A tyrosine lies between an isoleucine and a histidine on a strand of PqqD, the coenzyme PQQ synthesis protein D of Actinoalloteichus. That strand, its neighbors and the adjoining helices form the site for the nanobody reviewed here. Every structure and binding outcome is computed, and nothing has been measured.

Target: MSAPETPAPSTSVALAKGVSSTPVVDGLTLLDERSGMIYHLNHTGFLALTALLDGGTEAATAALCARYATTAQDARDDVVHLLATLEARRLVIRA

Starting nanobody: DVQLVESGGGLVHPGGSLRLSCAASGRTSGIVIMGWFRQAPGKDREFVAAITWSDGSTYYADSVQGRFTISRDNDKNSVYLQMNSLKPEDTAVYYCAALVSSDIIQNLDDSKYWGRGTQVTVSS

Numbering is sequential along each chain, not an antibody scheme. The binder's CDR3 runs past that tyrosine, Tyr39, making backbone hydrogen bonds with the target's Ile38, His40 and Asn42. CDR2 covers the target's Val24 and Leu31, and CDR1 reaches its Asp26 and His40. Each step edits the current lead, initially this nanobody.

## Step 1: N107W+D110I

Modeling suggests that N107W+D110I costs the binder much of its affinity. In the current lead's CDR3, Asn107 rests against the target's Tyr39 and Asp110 forms a salt bridge with its Arg89. The variant cannot be placed reliably. Tryptophan's bulk or the lost charge could be responsible, and neither edit is kept.

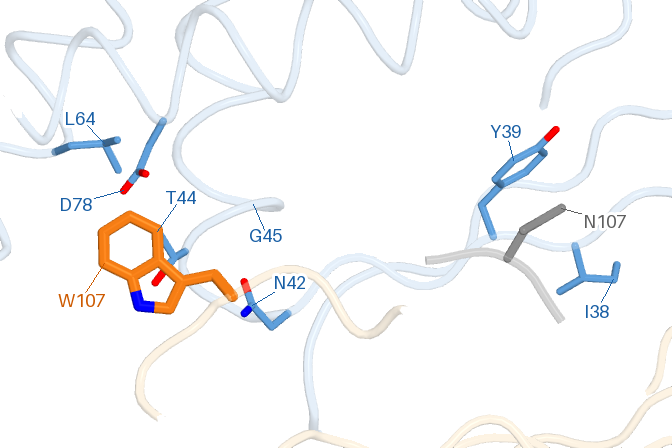
N107W laid onto the earlier pose near the target's Tyr39, with the old side chain gray, the new one orange and target residues blue. Throughout, dashed lines are the polar contacts of just the one model drawn; only those that persist from model to model count as bonds in the text.

## Step 2: D55F+D109G

In predicted binding, D55F+D109G is neither a gain nor a loss. In CDR2, Phe55 extends aspartate's contact with the target's Val24 to Val25, while Gly109 in CDR3 gives up the target's Met37. The binder's Ser54 and Asn107 gain hydrogen bonds to the target backbone. These changes may cancel, and the current lead stays.

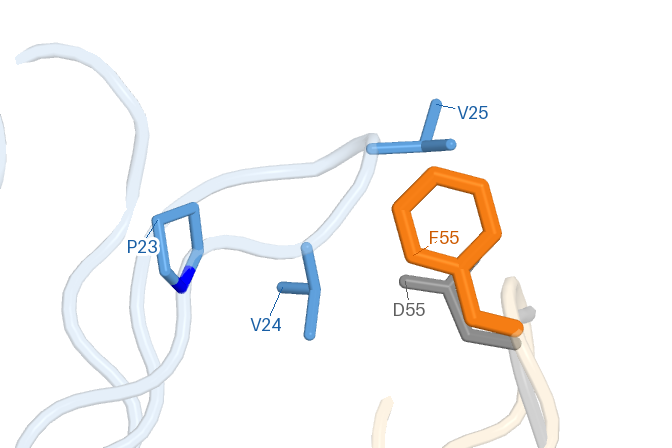
D55F beside the target's Pro23, Val24 and Val25.

## Step 3: Y59R

For the Y59R variant, predicted binding weakens sharply. Tyr59 in CDR2 covers the target's Thr29, Leu31 and Ile38, and with arginine no dependable pose emerges. A flexible, charged side chain probably suits this largely nonpolar patch poorly, so tyrosine stays.

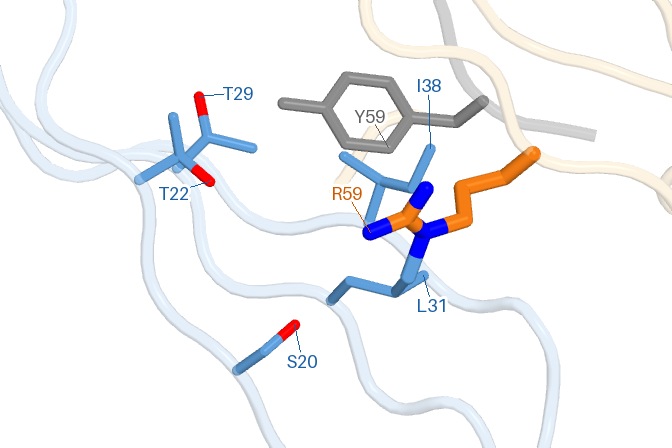
Y59R near the target's Thr29, Leu31 and Ile38.

## Step 4: S54G+D103S

Given S54G+D103S, the variant is expected to fall far short of the current lead. Ser54 in CDR2 meets the target's Val25, and Asp103 in CDR3 makes a backbone hydrogen bond with its Asn42. The variant's position is uncertain. Either edit might loosen its loop, and both are dropped.

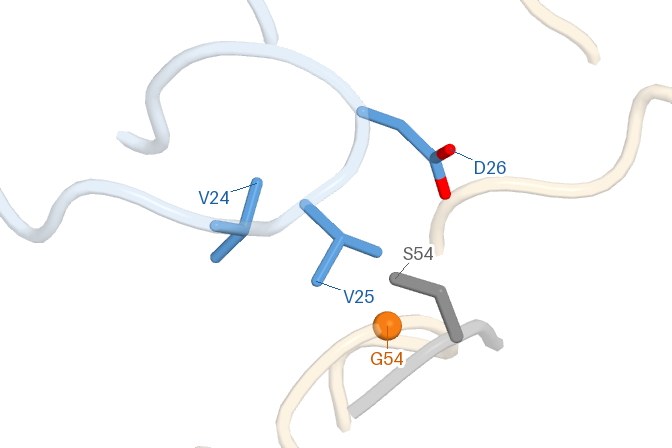
S54G near the target's Val24, Val25 and Asp26.

## Step 5: Y59F+I105G

With Y59F+I105G installed, the nanobody is predicted to be a far inferior binder. Phe59 keeps the ring but loses the hydroxyl. Gly105 removes a CDR3 side chain that nestles among the target's Tyr39, Leu41, Leu82 and Thr85. No trustworthy pose remains, and the pair is discarded. Emptying that hydrophobic pocket is the likelier cause, though it is not tested alone.

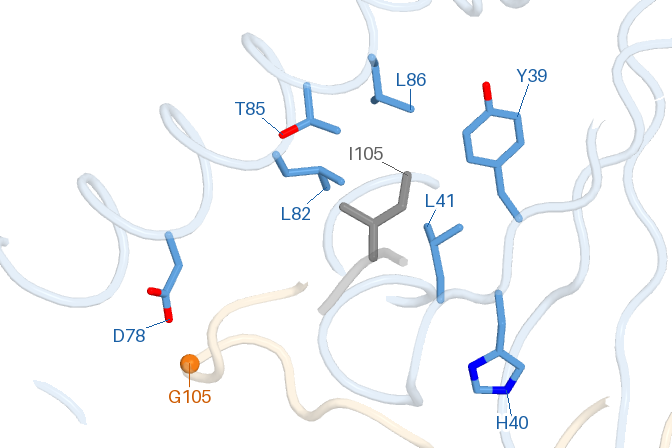
I105G laid onto the earlier pose among the target's Tyr39, Leu41, Leu82 and Thr85.

## Step 6: Y59L+Q106L

Modeling suggests a large loss of affinity upon Y59L+Q106L. Leu59 offers less surface than tyrosine to the target's Thr29, Leu31 and Ile38. Gln106 in CDR3 pairs backbone to backbone with the target's His40, which leucine could in principle also do. Yet the variant finds no settled pose, and both edits are dropped without either being singled out.

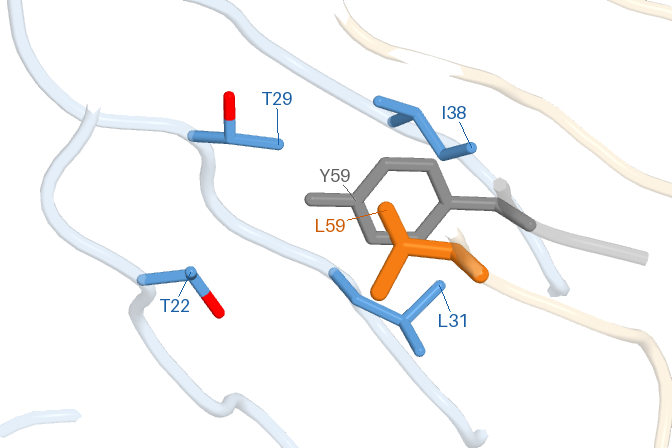
Y59L near the target's Thr29, Leu31 and Ile38.

## Step 7: S102G+I104V

In predicted binding, S102G+I104V is an improvement over the current lead. In CDR3, Gly102 grazes the target's Asn42, where serine had no stable contact. Val104 keeps isoleucine's backbone bond with Asn42 and its contact with the target's Leu82, but loses Thr44 and Gly45. Smaller residues may let the loop settle more easily against the helices. Both edits are carried forward.

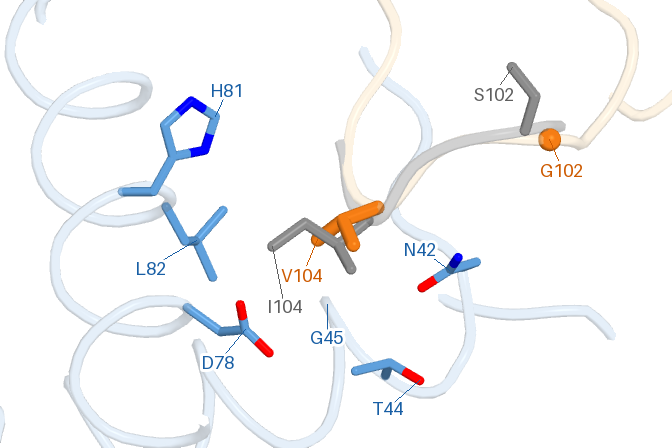
S102G and I104V near the target's Asn42, Thr44, Gly45 and Leu82.

## Step 8: V32A+V104I

For the V32A+V104I variant, predicted binding drops steeply. Ala32 shortens the CDR1 side chain that lies against the target's Asp26 and His40, while Ile104 restores the starting residue near its Leu82. No reliable pose results, and neither edit stays. Since the starting design accommodates Ile104, suspicion leans toward the alanine.

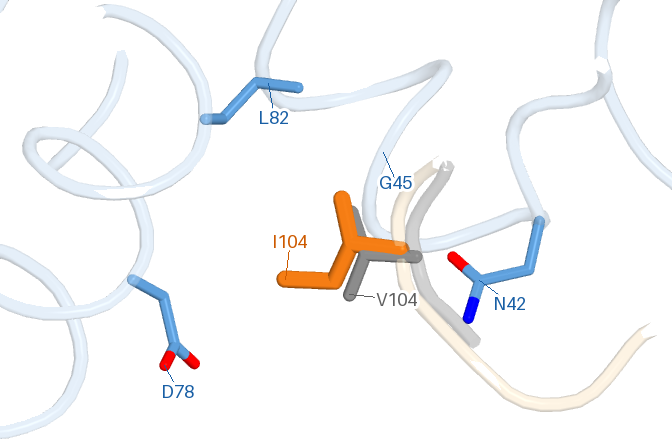
V104I near the target's Asn42, Gly45 and Leu82.

## Step 9: V32T+G102Y

Given V32T+G102Y, the variant is expected to bind far less well than the current lead. Thr32 puts a hydroxyl where valine meets the target's Asp26 and His40, and Tyr102 puts a ring where glycine brushes its Asn42. The variant cannot be positioned with confidence. Added polarity or crowding could explain this, and both edits are dropped.

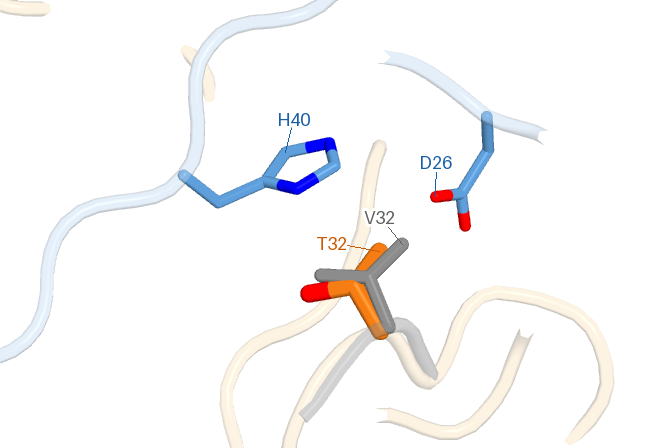
V32T laid onto the earlier pose beside the target's Asp26 and His40.

## Step 10: D109Q

With D109Q installed, the nanobody is predicted to be a far superior binder. In the current lead, Asp109 only skims the target's Met37, whereas Gln109 lies firmly against it. A longer, neutral side chain plausibly reaches the methionine without the cost of shielding a charge from water. This variant becomes the current lead.

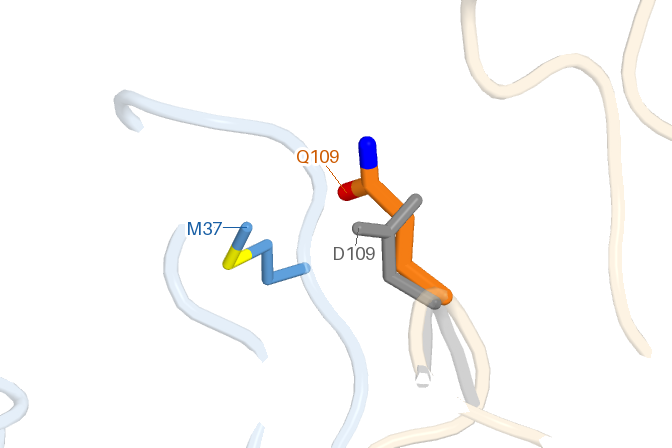
D109Q beside the target's Met37.

## Step 11: D55E+S57N

Modeling suggests that the binder retains about the same affinity upon D55E+S57N. Glu55 keeps the contact with the target's Val24 and adds a hydrogen bond to the Val25 backbone. Asn57, also in CDR2, grazes only the target's Thr22, where serine also grazed Val24, and the binder's Thr52 loses Val24 too. The trade appears even, and the current lead stays.

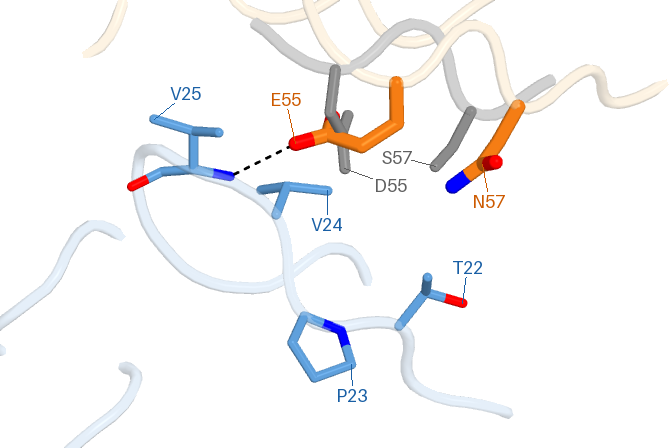
D55E and S57N along the target's Thr22 to Val25.

## Step 12: V32Y

In predicted binding, V32Y is a large step backward. Tyr32 meets the target's Asp26 and His40 just as valine does, and the binder's Ile33 gains contact with His40. The contacts do not explain the loss, although the ring may fit awkwardly. Valine stays.

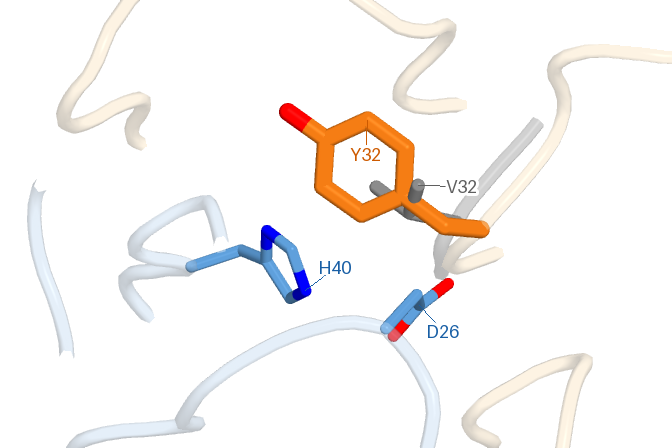
V32Y beside the target's Asp26 and His40.

## Step 13: M34V+S57F

For the M34V+S57F variant, predicted binding grows stronger. Position 34 in CDR1 has no lasting target contact with either residue. Phe57 lies against the target's Thr22 and Val24, which serine scarcely reaches. Covering that nonpolar surface is the visible explanation, though Val34 could help indirectly. Both edits join the current lead.

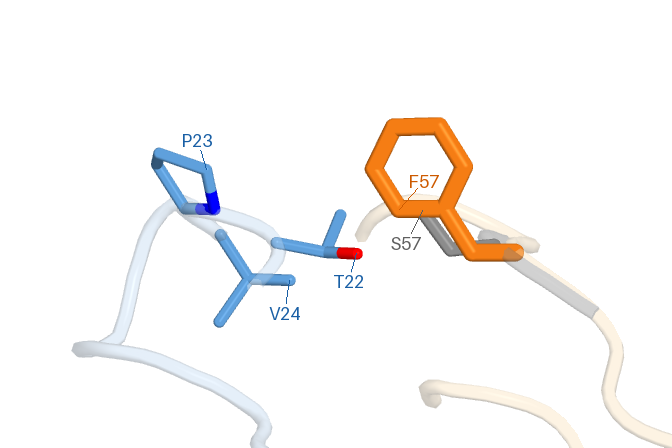
S57F beside the target's Thr22, Pro23 and Val24.

## Step 14: I105Y+N107L

Given I105Y+N107L, the variant is expected to fall well short of the current lead. The pose shifts: Tyr105 leaves isoleucine's pocket, and Leu107 moves from the target's Tyr39 to its Thr44, Gly45 and Leu82. The binder's Val104 loses Leu82 and its backbone bond with Asn42, and Gln106 loses its bond with His40. CDR3 seems to slip out of register, perhaps because tyrosine is too large. Neither edit is kept.

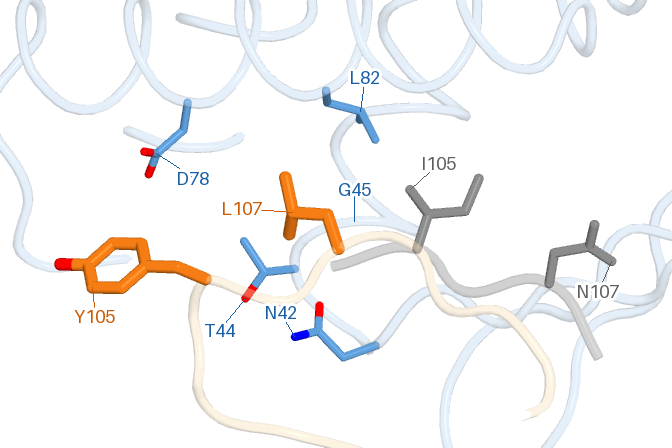
I105Y and N107L near the target's Asn42, Thr44, Gly45 and Leu82, with the old binder laid onto the new pose.

## Step 15: V32Y+D103L

With V32Y+D103L installed, the nanobody is predicted to be an inferior binder. Tyr32 keeps the target's Asp26 and His40, and Leu103 keeps the backbone bond with its Asn42, but the binder's Val104 loses the target's Leu82. Step 12 makes tyrosine the likelier cause, and both edits are dropped.

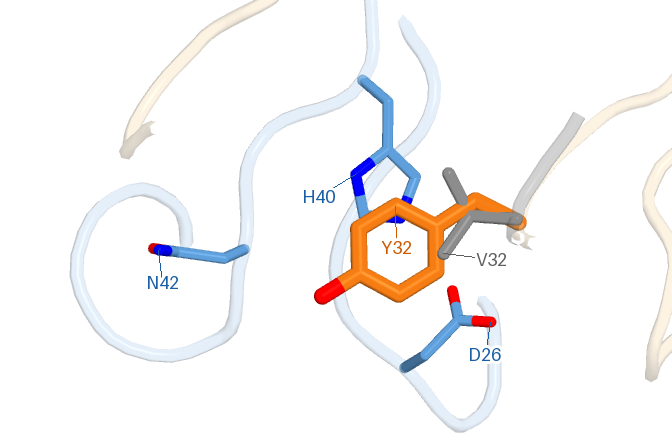
V32Y near the target's Asp26, His40 and Asn42.

## Step 16: Y59E

Modeling suggests that the binder loses affinity upon Y59E. Glu59 still reaches the target's Leu31 but gives up Thr29 and Ile38. Like arginine, it probably makes a poor substitute for a broad ring on this patch, and tyrosine stays.

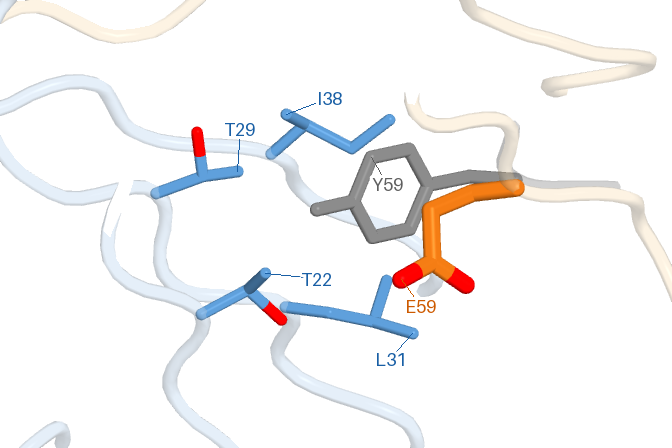
Y59E near the target's Thr29, Leu31 and Ile38.

## Step 17: S54D

In predicted binding, S54D is roughly level with the current lead. Ser54 now only brushes the target's Val25 and Asp26, and Asp54 brings a negative charge close to that of Asp26. Water may screen the repulsion at this edge of the interface. Serine stays.

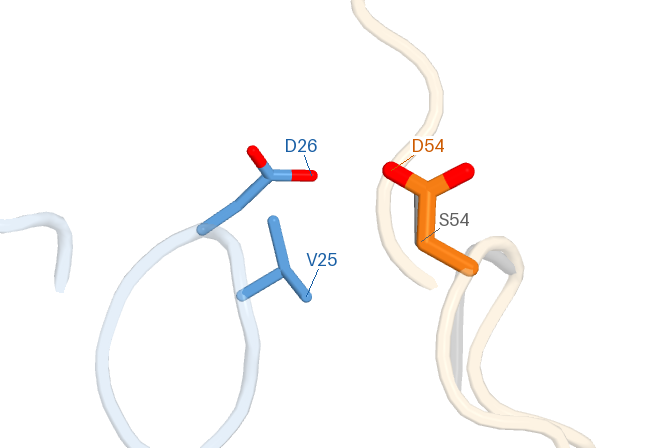
S54D beside the target's Val25 and Asp26.

## Step 18: I31L+L99G

For the I31L+L99G variant, predicted binding weakens. Leu31 in the binder's CDR1 grazes the target's Asp26 as isoleucine does. Gly99 in CDR3 loses a faint contact with the target's His40, while the binder's Tyr59 gains a hydrogen bond to the target's Thr22. These small changes explain little, though Leu99 may support the loop. Both edits are dropped.

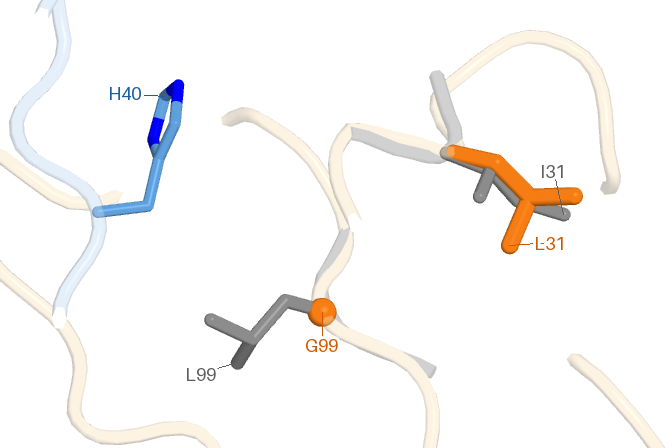
I31L and L99G with the target's His40.

## Step 19: I105D

Given I105D, the variant is expected to bind far more weakly than the current lead. Asp105 still contacts the target's Leu41 and Leu82 and gains a salt bridge with Arg89, but loses Tyr39. The binder's Val104 also loses Leu82. The salt bridge probably cannot repay the cost of placing a charge among leucines, so isoleucine stays.

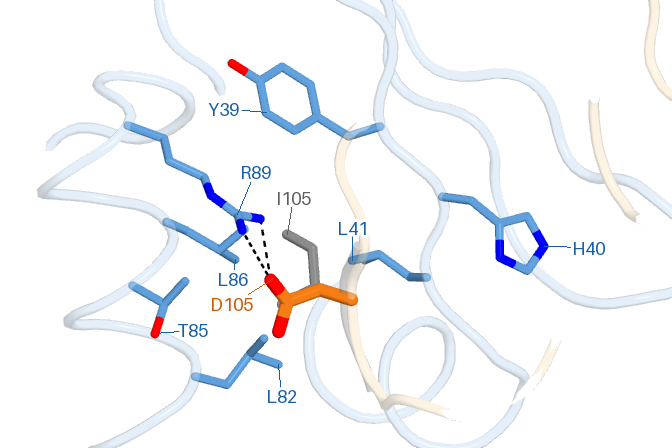
I105D near the target's Tyr39, Leu41, Leu82 and Arg89.

## The resulting design

The best design comes from step 13. It carries M34V+S57F+S102G+I104V+D109Q and is predicted to bind far better than the start, with a confidently modeled interface.

Final nanobody: DVQLVESGGGLVHPGGSLRLSCAASGRTSGIVIVGWFRQAPGKDREFVAAITWSDGFTYYADSVQGRFTISRDNDKNSVYLQMNSLKPEDTAVYYCAALVSGDVIQNLQDSKYWGRGTQVTVSS

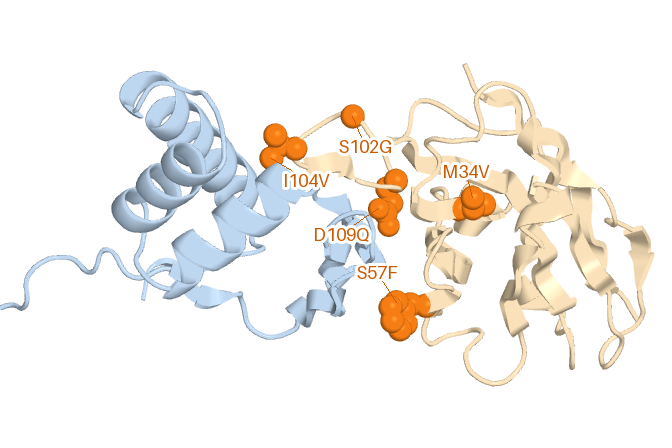
The final complex, with the target pale blue, the binder pale orange and side chains changed from the start as orange spheres.

The predictions favor a CDR3 that holds its backbone pairing with the target's Ile38, His40 and Asn42. Along it, they favor isoleucine at binder position 105, against the target's Tyr39, Leu41 and Leu82, and the compact combination of Gly102 and Val104. Glutamine at 109 gives the clearest gain from a single edit. In the final model it lies against the target's Met37 and hydrogen bonds to the backbone of Gly36 and Ile38.

Elsewhere they favor aromatic cover, with the binder's Tyr59 over the target's Thr29, Leu31 and Ile38, and Phe57, tested only with Val34, over Thr22 and Val24. Valine is preferred at binder position 32, against the target's Asp26 and His40, while positions 54 and 55 tolerate some change. The predictions argue against charge at 59 or 105, tyrosine at 32, and edits that disturb the register of CDR3.